# Side-chain replacements in a nanobody against a DUF1652 protein

Our target was a DUF1652 domain-containing protein from Pseudomonas: MDTMSKSELEAVLSNHLPQCAIVCSVNVDSTLSIEVTSPDKHQFTIANVDRRQYCGEAGTSRLVHEILKEMVMSRQSSNLT

Our starting binder was this nanobody, numbered sequentially along its chain: EVKLVESGGGLVQPGGSLRLSCAASGFTSSRILMGWYRQTPGKQRDLVADILNAESIGYGDSVKGRFTISRDNTKNTVYLQMNSLKPEDTAVYYCAAFDFGDTPYDYWGQGTQVTVSS

Predicted starting complex, target first:
Amino acid sequence: MDTMSKSELEAVLSNHLPQCAIVCSVNVDSTLSIEVTSPDKHQFTIANVDRRQYCGEAGTSRLVHEILKEMVMSRQSSNLT
Amino acid sequence: EVKLVESGGGLVQPGGSLRLSCAASGFTSSRILMGWYRQTPGKQRDLVADILNAESIGYGDSVKGRFTISRDNTKNTVYLQMNSLKPEDTAVYYCAAFDFGDTPYDYWGQGTQVTVSS
């Protein structure tokens, strides 16, 4: 099972989330940080992503789901209080 | 036009079961995260369950193992099976659809009351 490079992952995620800007960076421990900028300019980061856990079509679907969930939560947090 | 129509709420005794339905119409995108949220008076809406597809489902911690979300893609309908209901599950349950296609938008239903009481 092959893990994707940082650039390959950016391309796959951008294809699934065409309205978002996706930037991946490699952490010191070789995990990824995924920075997402939504169309309404909210920005958030998914930290410490282990690429081995998100392999294949099912793994990519799970990662996209996590990104979408964080995007929804980010919108709701900015409207709280 | 996009519409979310909720049904299935009501009054039920502790330990009982209810099945909520959310029929979605008017979407032109296939990139839609659907789910159920609930809100009690004086509190914020909490995630109950969401579904992107059969392999990507999430649950809130307090409902894991008791609630099951499913989606009928042919009807564009999402279901929430609620089992082993407790008084603390009493809330207004909202269906939500989050469109991440060309024109992203968040859609919310009007809410359906679920009351778990003796």

Every structure and outcome here was computed rather than measured, and could be mistaken.

## CDR1 and CDR2, near target H16 and H65

We began with R31->Y in the binder's CDR1, and the predicted binding verdict was steady. The starting design could not be placed reliably on the target, so we had no contacts for the arginine. The tyrosine hydrogen-bonded to target H16 and lay against H16 and V64, without evident benefit. The start remained the incumbent, our best design so far.

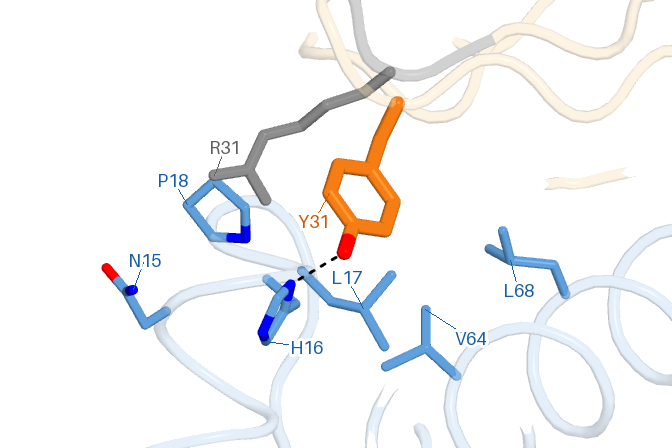
R31->Y near target H16 and V64, with the old side chain gray, the new one orange and target residues blue. In every panel, a dashed line is a polar contact in that particular model; the discussion ignores those that don't recur across predictions.

Carrying S56->N in CDR2, the binder was predicted to attach more firmly. Now we had a credible pose, with asparagine resting against target S61 and H65 and hydrogen-bonding to S61 and the R62 backbone. Its amide may have reached farther across this polar stretch of helix than serine could. This variant became the incumbent.

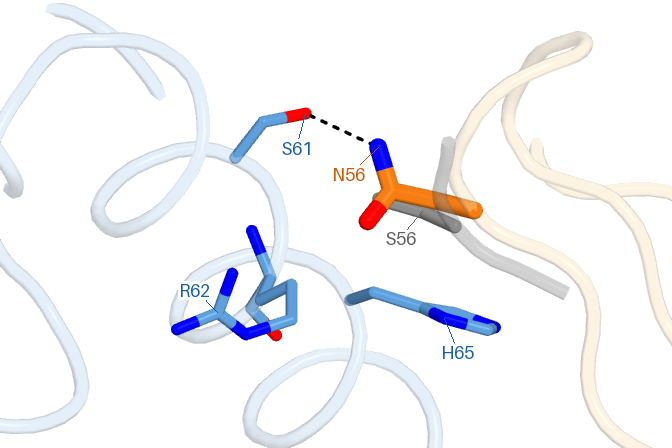
S56->N beside target S61, R62 and H65.

The binder with G58->L, also in CDR2, was expected to bind far less avidly than the incumbent. Glycine had just grazed target H65, and with leucine no dependable pose emerged. Perhaps there was no room for a side chain, or the backbone needed glycine's flexibility. G58 stayed.

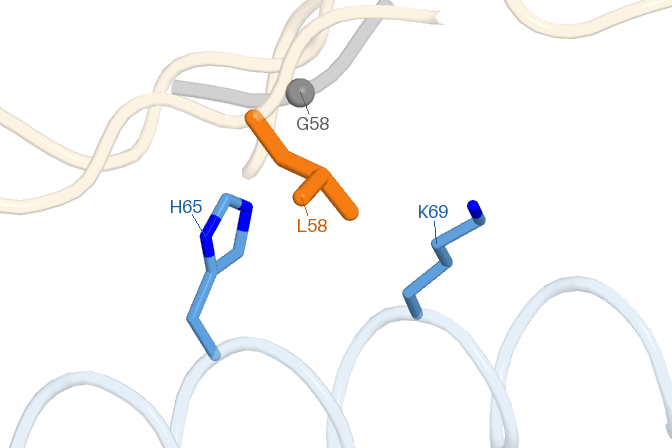
G58->L beside target H65 and K69.

## CDR3 at the target's C-terminus, CDR2 along its helix

For D106->L in the binder's CDR3, the computed verdict was greatly improved binding. Aspartate had formed a salt bridge with target R75. Leucine instead nestled against target V72 and T81, with a backbone-to-backbone hydrogen bond to T81. Binder Y105 also met T81, and binder R45 gained a backbone hydrogen bond to target Q76, although binder R31 lost its bond to target N15. Nonpolar contact apparently suited this spot better than a charge pair, and L106 was carried forward.

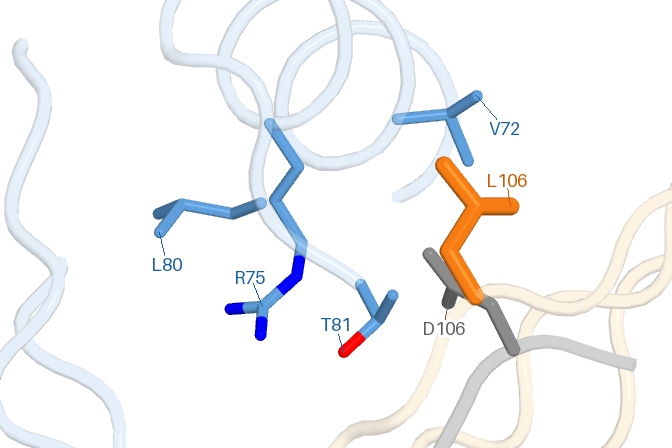
D106->L among target V72, R75, L80 and T81.

Carrying N56->G, the binder was predicted to attach less firmly. Where asparagine had covered target S61 and H65, glycine only brushed H65. Contacts shifted elsewhere too, but the missing side chain was the simplest explanation. We kept N56.

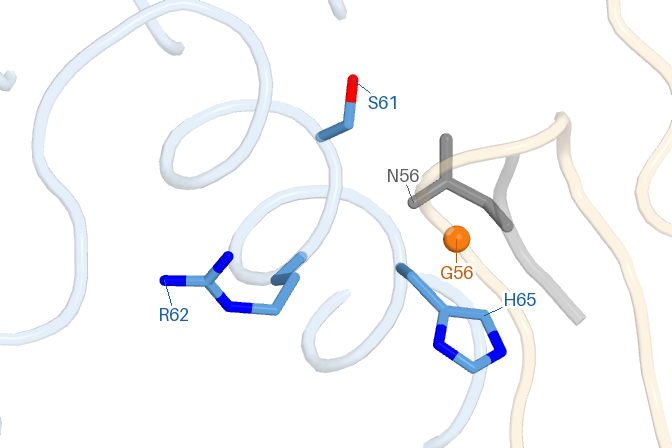
N56->G beside target S61, R62 and H65.

The binder with F100->Y/Y105->E in CDR3 was expected to bind less avidly than the incumbent. Y100 retained phenylalanine's contacts with target L17 and L68 but lost a backbone hydrogen bond to Q19. E105 found no lasting partner where tyrosine had touched target T81, and binder L106 lost its hold on T81 too. Either replacement could have been responsible, and neither was kept.

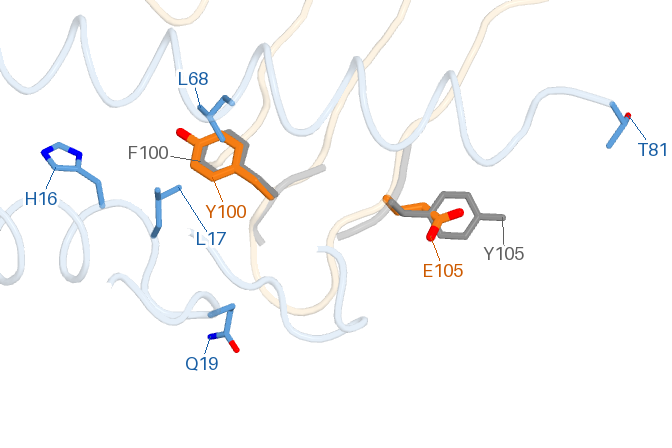
F100->Y/Y105->E with target L17, Q19, L68 and T81.

For D50->H in the binder's CDR2, the predicted verdict was worsened binding. Both residues touched and hydrogen-bonded to target H65, and histidine also reached L68 and K69. Yet binder L52 and N56 came away from H65, suggesting that the ring disturbed its neighbours' fit. D50 stayed.

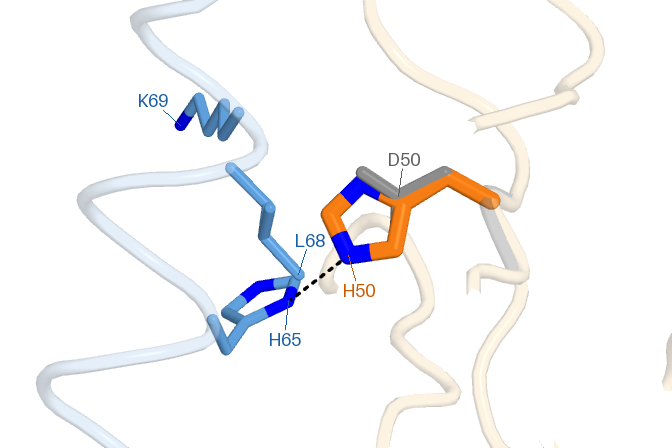
D50->H near target H65, L68 and K69, with the old binder laid onto the new pose.

## The loops around target N15, P39 and S61

Carrying R31->K/F98->L, the binder was predicted to attach more firmly. Arginine had touched target P18 and hydrogen-bonded to the H16 backbone, whereas lysine bonded to the N15 backbone. In CDR3, leucine preserved phenylalanine's contacts with target L68, M71 and V72 but left R75. Binder T103 now reached target P39, and binder P104 reached target C20 and M71. The loop may have settled closer, though we could credit neither replacement alone. Both entered the incumbent.

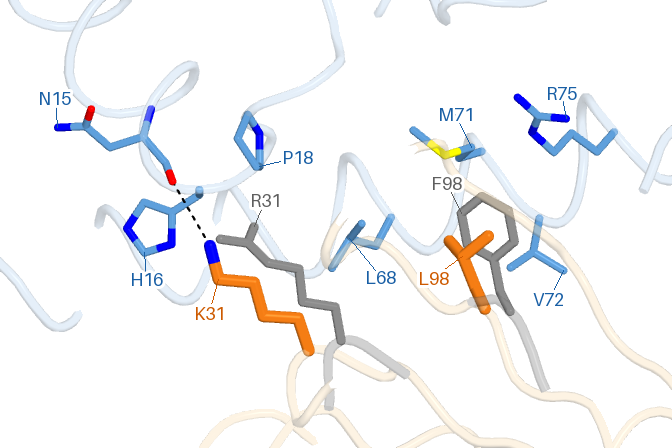
R31->K/F98->L with target N15, H16, P18, L68, M71, V72 and R75.

The binder with D102->Q/T103->L in CDR3 was expected to bind about as avidly as the incumbent. Glutamine merely skimmed target Q19, to which aspartate had hydrogen-bonded, while leucine met target P39 as threonine had. This stretch seemed tolerant, unless opposing effects cancelled. The incumbent stood.

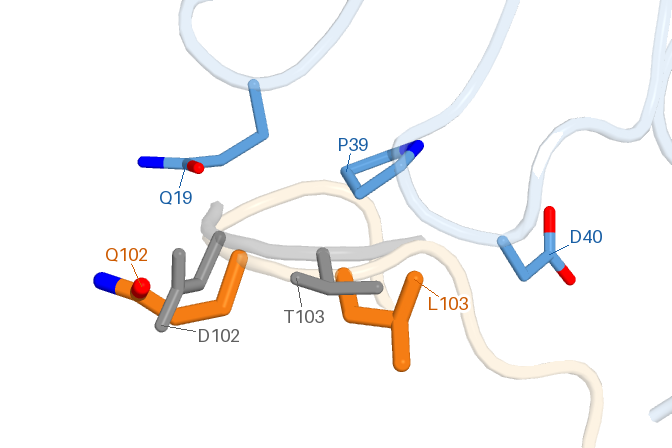
D102->Q/T103->L beside target Q19, P39 and D40.

For N56->E in the binder, the computed binding verdict was steady. Glutamate preserved the hydrogen bond to target S61 and the contacts with S61 and H65, and also touched R62. Reach seemed to matter more than charge, and N56 remained.

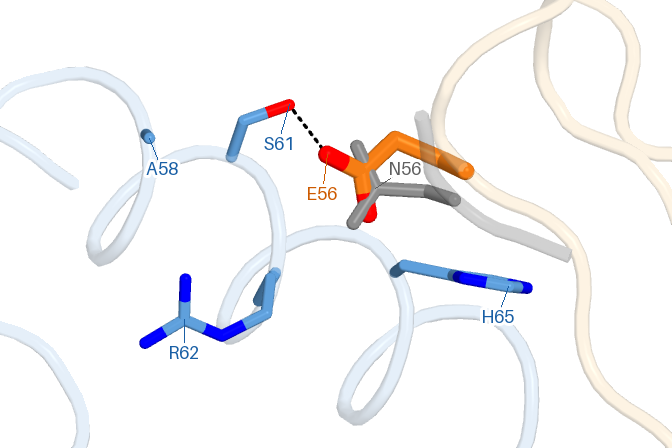
N56->E beside target A58, S61, R62 and H65.

## The target surface from S61 to T81

Carrying D50->F, the binder was predicted to attach far less firmly. Aspartate had hydrogen-bonded to target H65, which phenylalanine's side chain could not do, and the variant had no trustworthy pose to inspect. Taken with the histidine trial, this suggested a need for something small and polar. We kept D50.

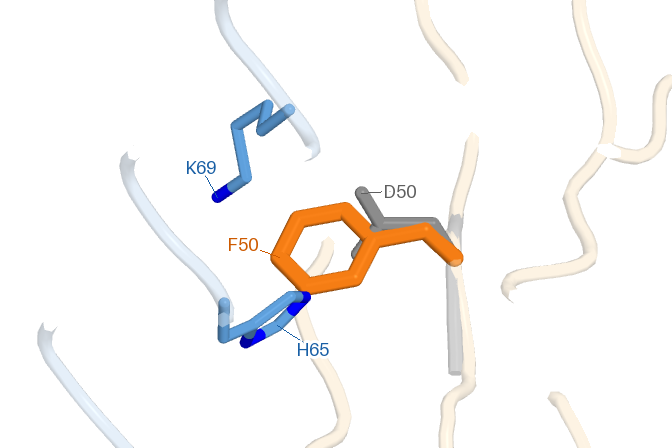
D50->F near target H65 and K69, with the variant laid onto the earlier design's pose.

The binder with L98->E was expected to bind far less avidly than the incumbent. Glutamate still met target M71 and V72 but lost L68, and binder T103 and P104 let go of target P39, C20 and M71. Placing a charge against this hydrophobic patch was probably costly. L98 stayed.

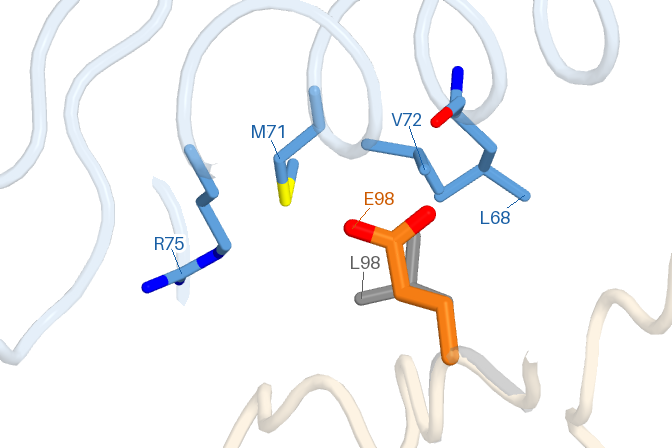
L98->E among target L68, M71, V72 and R75.

For L106->D in the binder, the predicted verdict was greatly worsened binding. Leucine had rested against target V72, R75 and T81, with its backbone bonded to T81. Aspartate only grazed R75 and Q76, and the contacts that binder R45 and Y105 had gained with leucine disappeared. This reversal supported our earlier reading, and L106 remained.

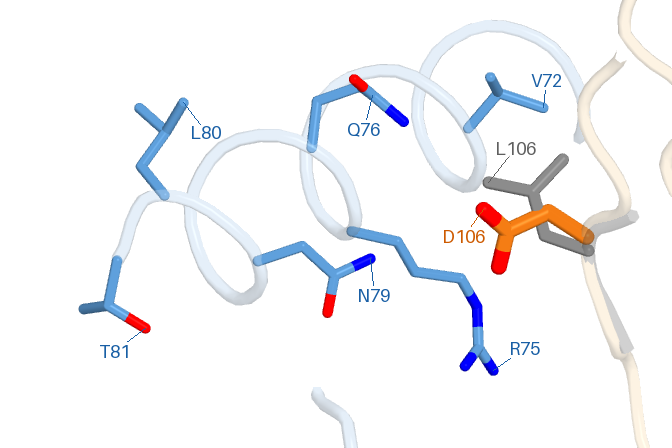
L106->D among target V72, R75, Q76 and T81.

Carrying L33->D in CDR1, the binder was predicted to attach far less firmly. Leucine had leaned on target L68, whereas aspartate hydrogen-bonded to H65 in a shifted pose. Binder D50 gained a salt bridge with target R62, but framework residues Y37, R45 and L47 lost interactions with target V72, Q76 and K69, respectively. Leucine probably helped seat the whole binder, and we kept it.

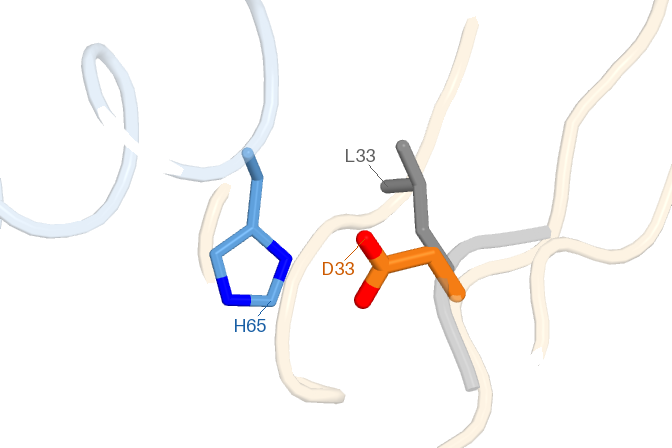
L33->D near target H65, with the old binder laid onto the new pose.

The binder with N56->Q/T103->L was expected to bind about as avidly as the incumbent. Glutamine still lay against target S61 and H65, now hydrogen-bonding to the S61 backbone. Leucine kept threonine's contact with target P39 and added D40. Both seemed adequate substitutes, but the incumbent stood.

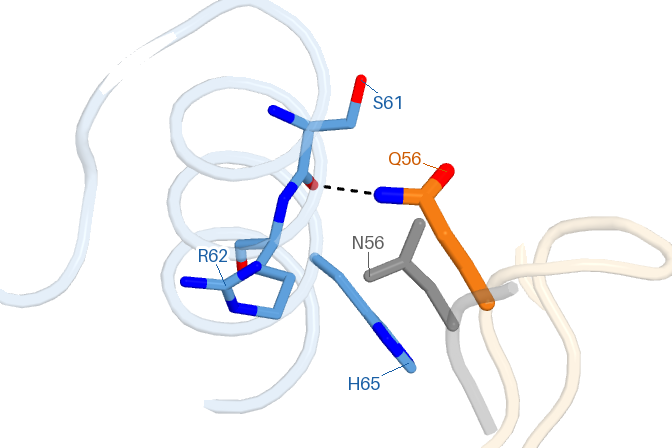
N56->Q beside target S61, R62 and H65.

For N56->S/Y105->D in the binder, the computed verdict was greatly worsened binding. Serine hydrogen-bonded to target H65 but gave up S61. Aspartate lost tyrosine's contact with target T81, and binder L106 stopped resting against T81 as well. Both losses echoed earlier trials, though we could not apportion the cost. Neither replacement was kept.

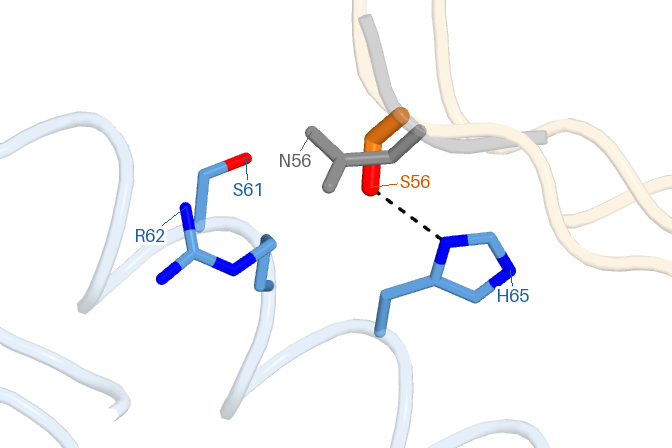
N56->S beside target S61, R62 and H65.

Carrying L98->V, the binder was predicted to attach far less firmly. Valine scarcely reached target L68, M71 and V72, where leucine had sat snugly. Binder L52 also slipped off target L68, and binder Y105 and L106 lost packing against target T81. It appeared that this position needed length as well as hydrophobicity. L98 stayed.

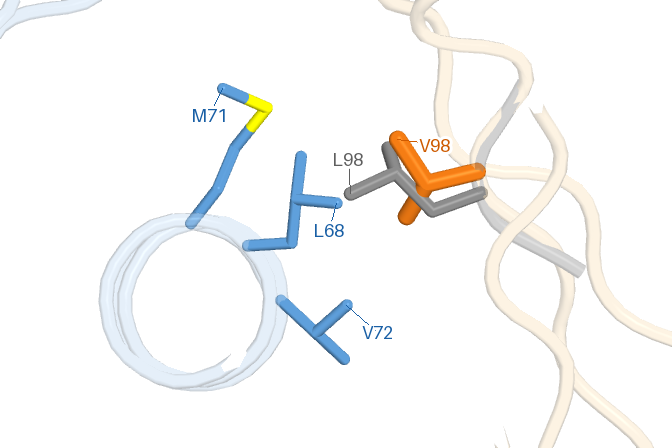
L98->V beside target L68, M71 and V72.

## The whole interface

The best design overall carried R31->K/S56->N/F98->L/D106->L. It had a confidently modelled interface and was predicted to bind far better than the start.

Its sequence was: EVKLVESGGGLVQPGGSLRLSCAASGFTSSKILMGWYRQTPGKQRDLVADILNAENIGYGDSVKGRFTISRDNTKNTVYLQMNSLKPEDTAVYYCAALDFGDTPYLYWGQGTQVTVSS

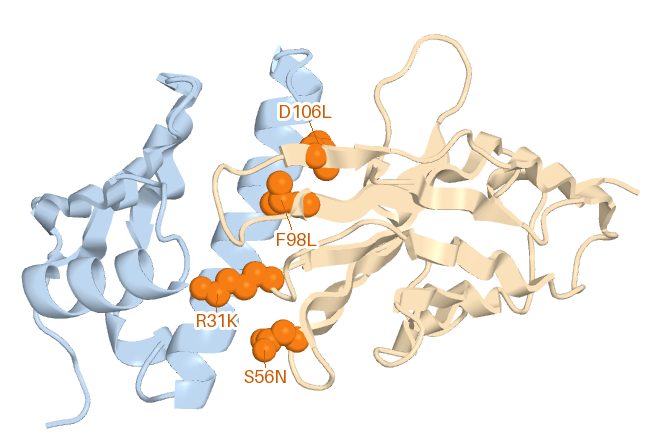
The final complex, with the target pale blue, the binder pale orange and side chains that differ from the start as orange spheres.

So what did this target want from a binder? The predictions favored hydrophobic side chains along its helix and tail: binder L33 against target L68, binder L98 across target L68, M71 and V72, and binder L106 against target V72, R75 and T81. Binder F100 and Y105 flanked this core, though they were only ever changed alongside another replacement.

Around target S61 and H65, the predictions favored polar partners: a compact aspartate at binder position 50 and asparagine at 56, where glutamate, and apparently glutamine, served about as well. Binder positions 31, 102 and 103 seemed more forgiving.

They disfavored acidic residues at binder positions 33, 98 and 106, and possibly 105, along with rings at 50, leucine in place of G58, and side chains too short to reach the target from 56 or 98.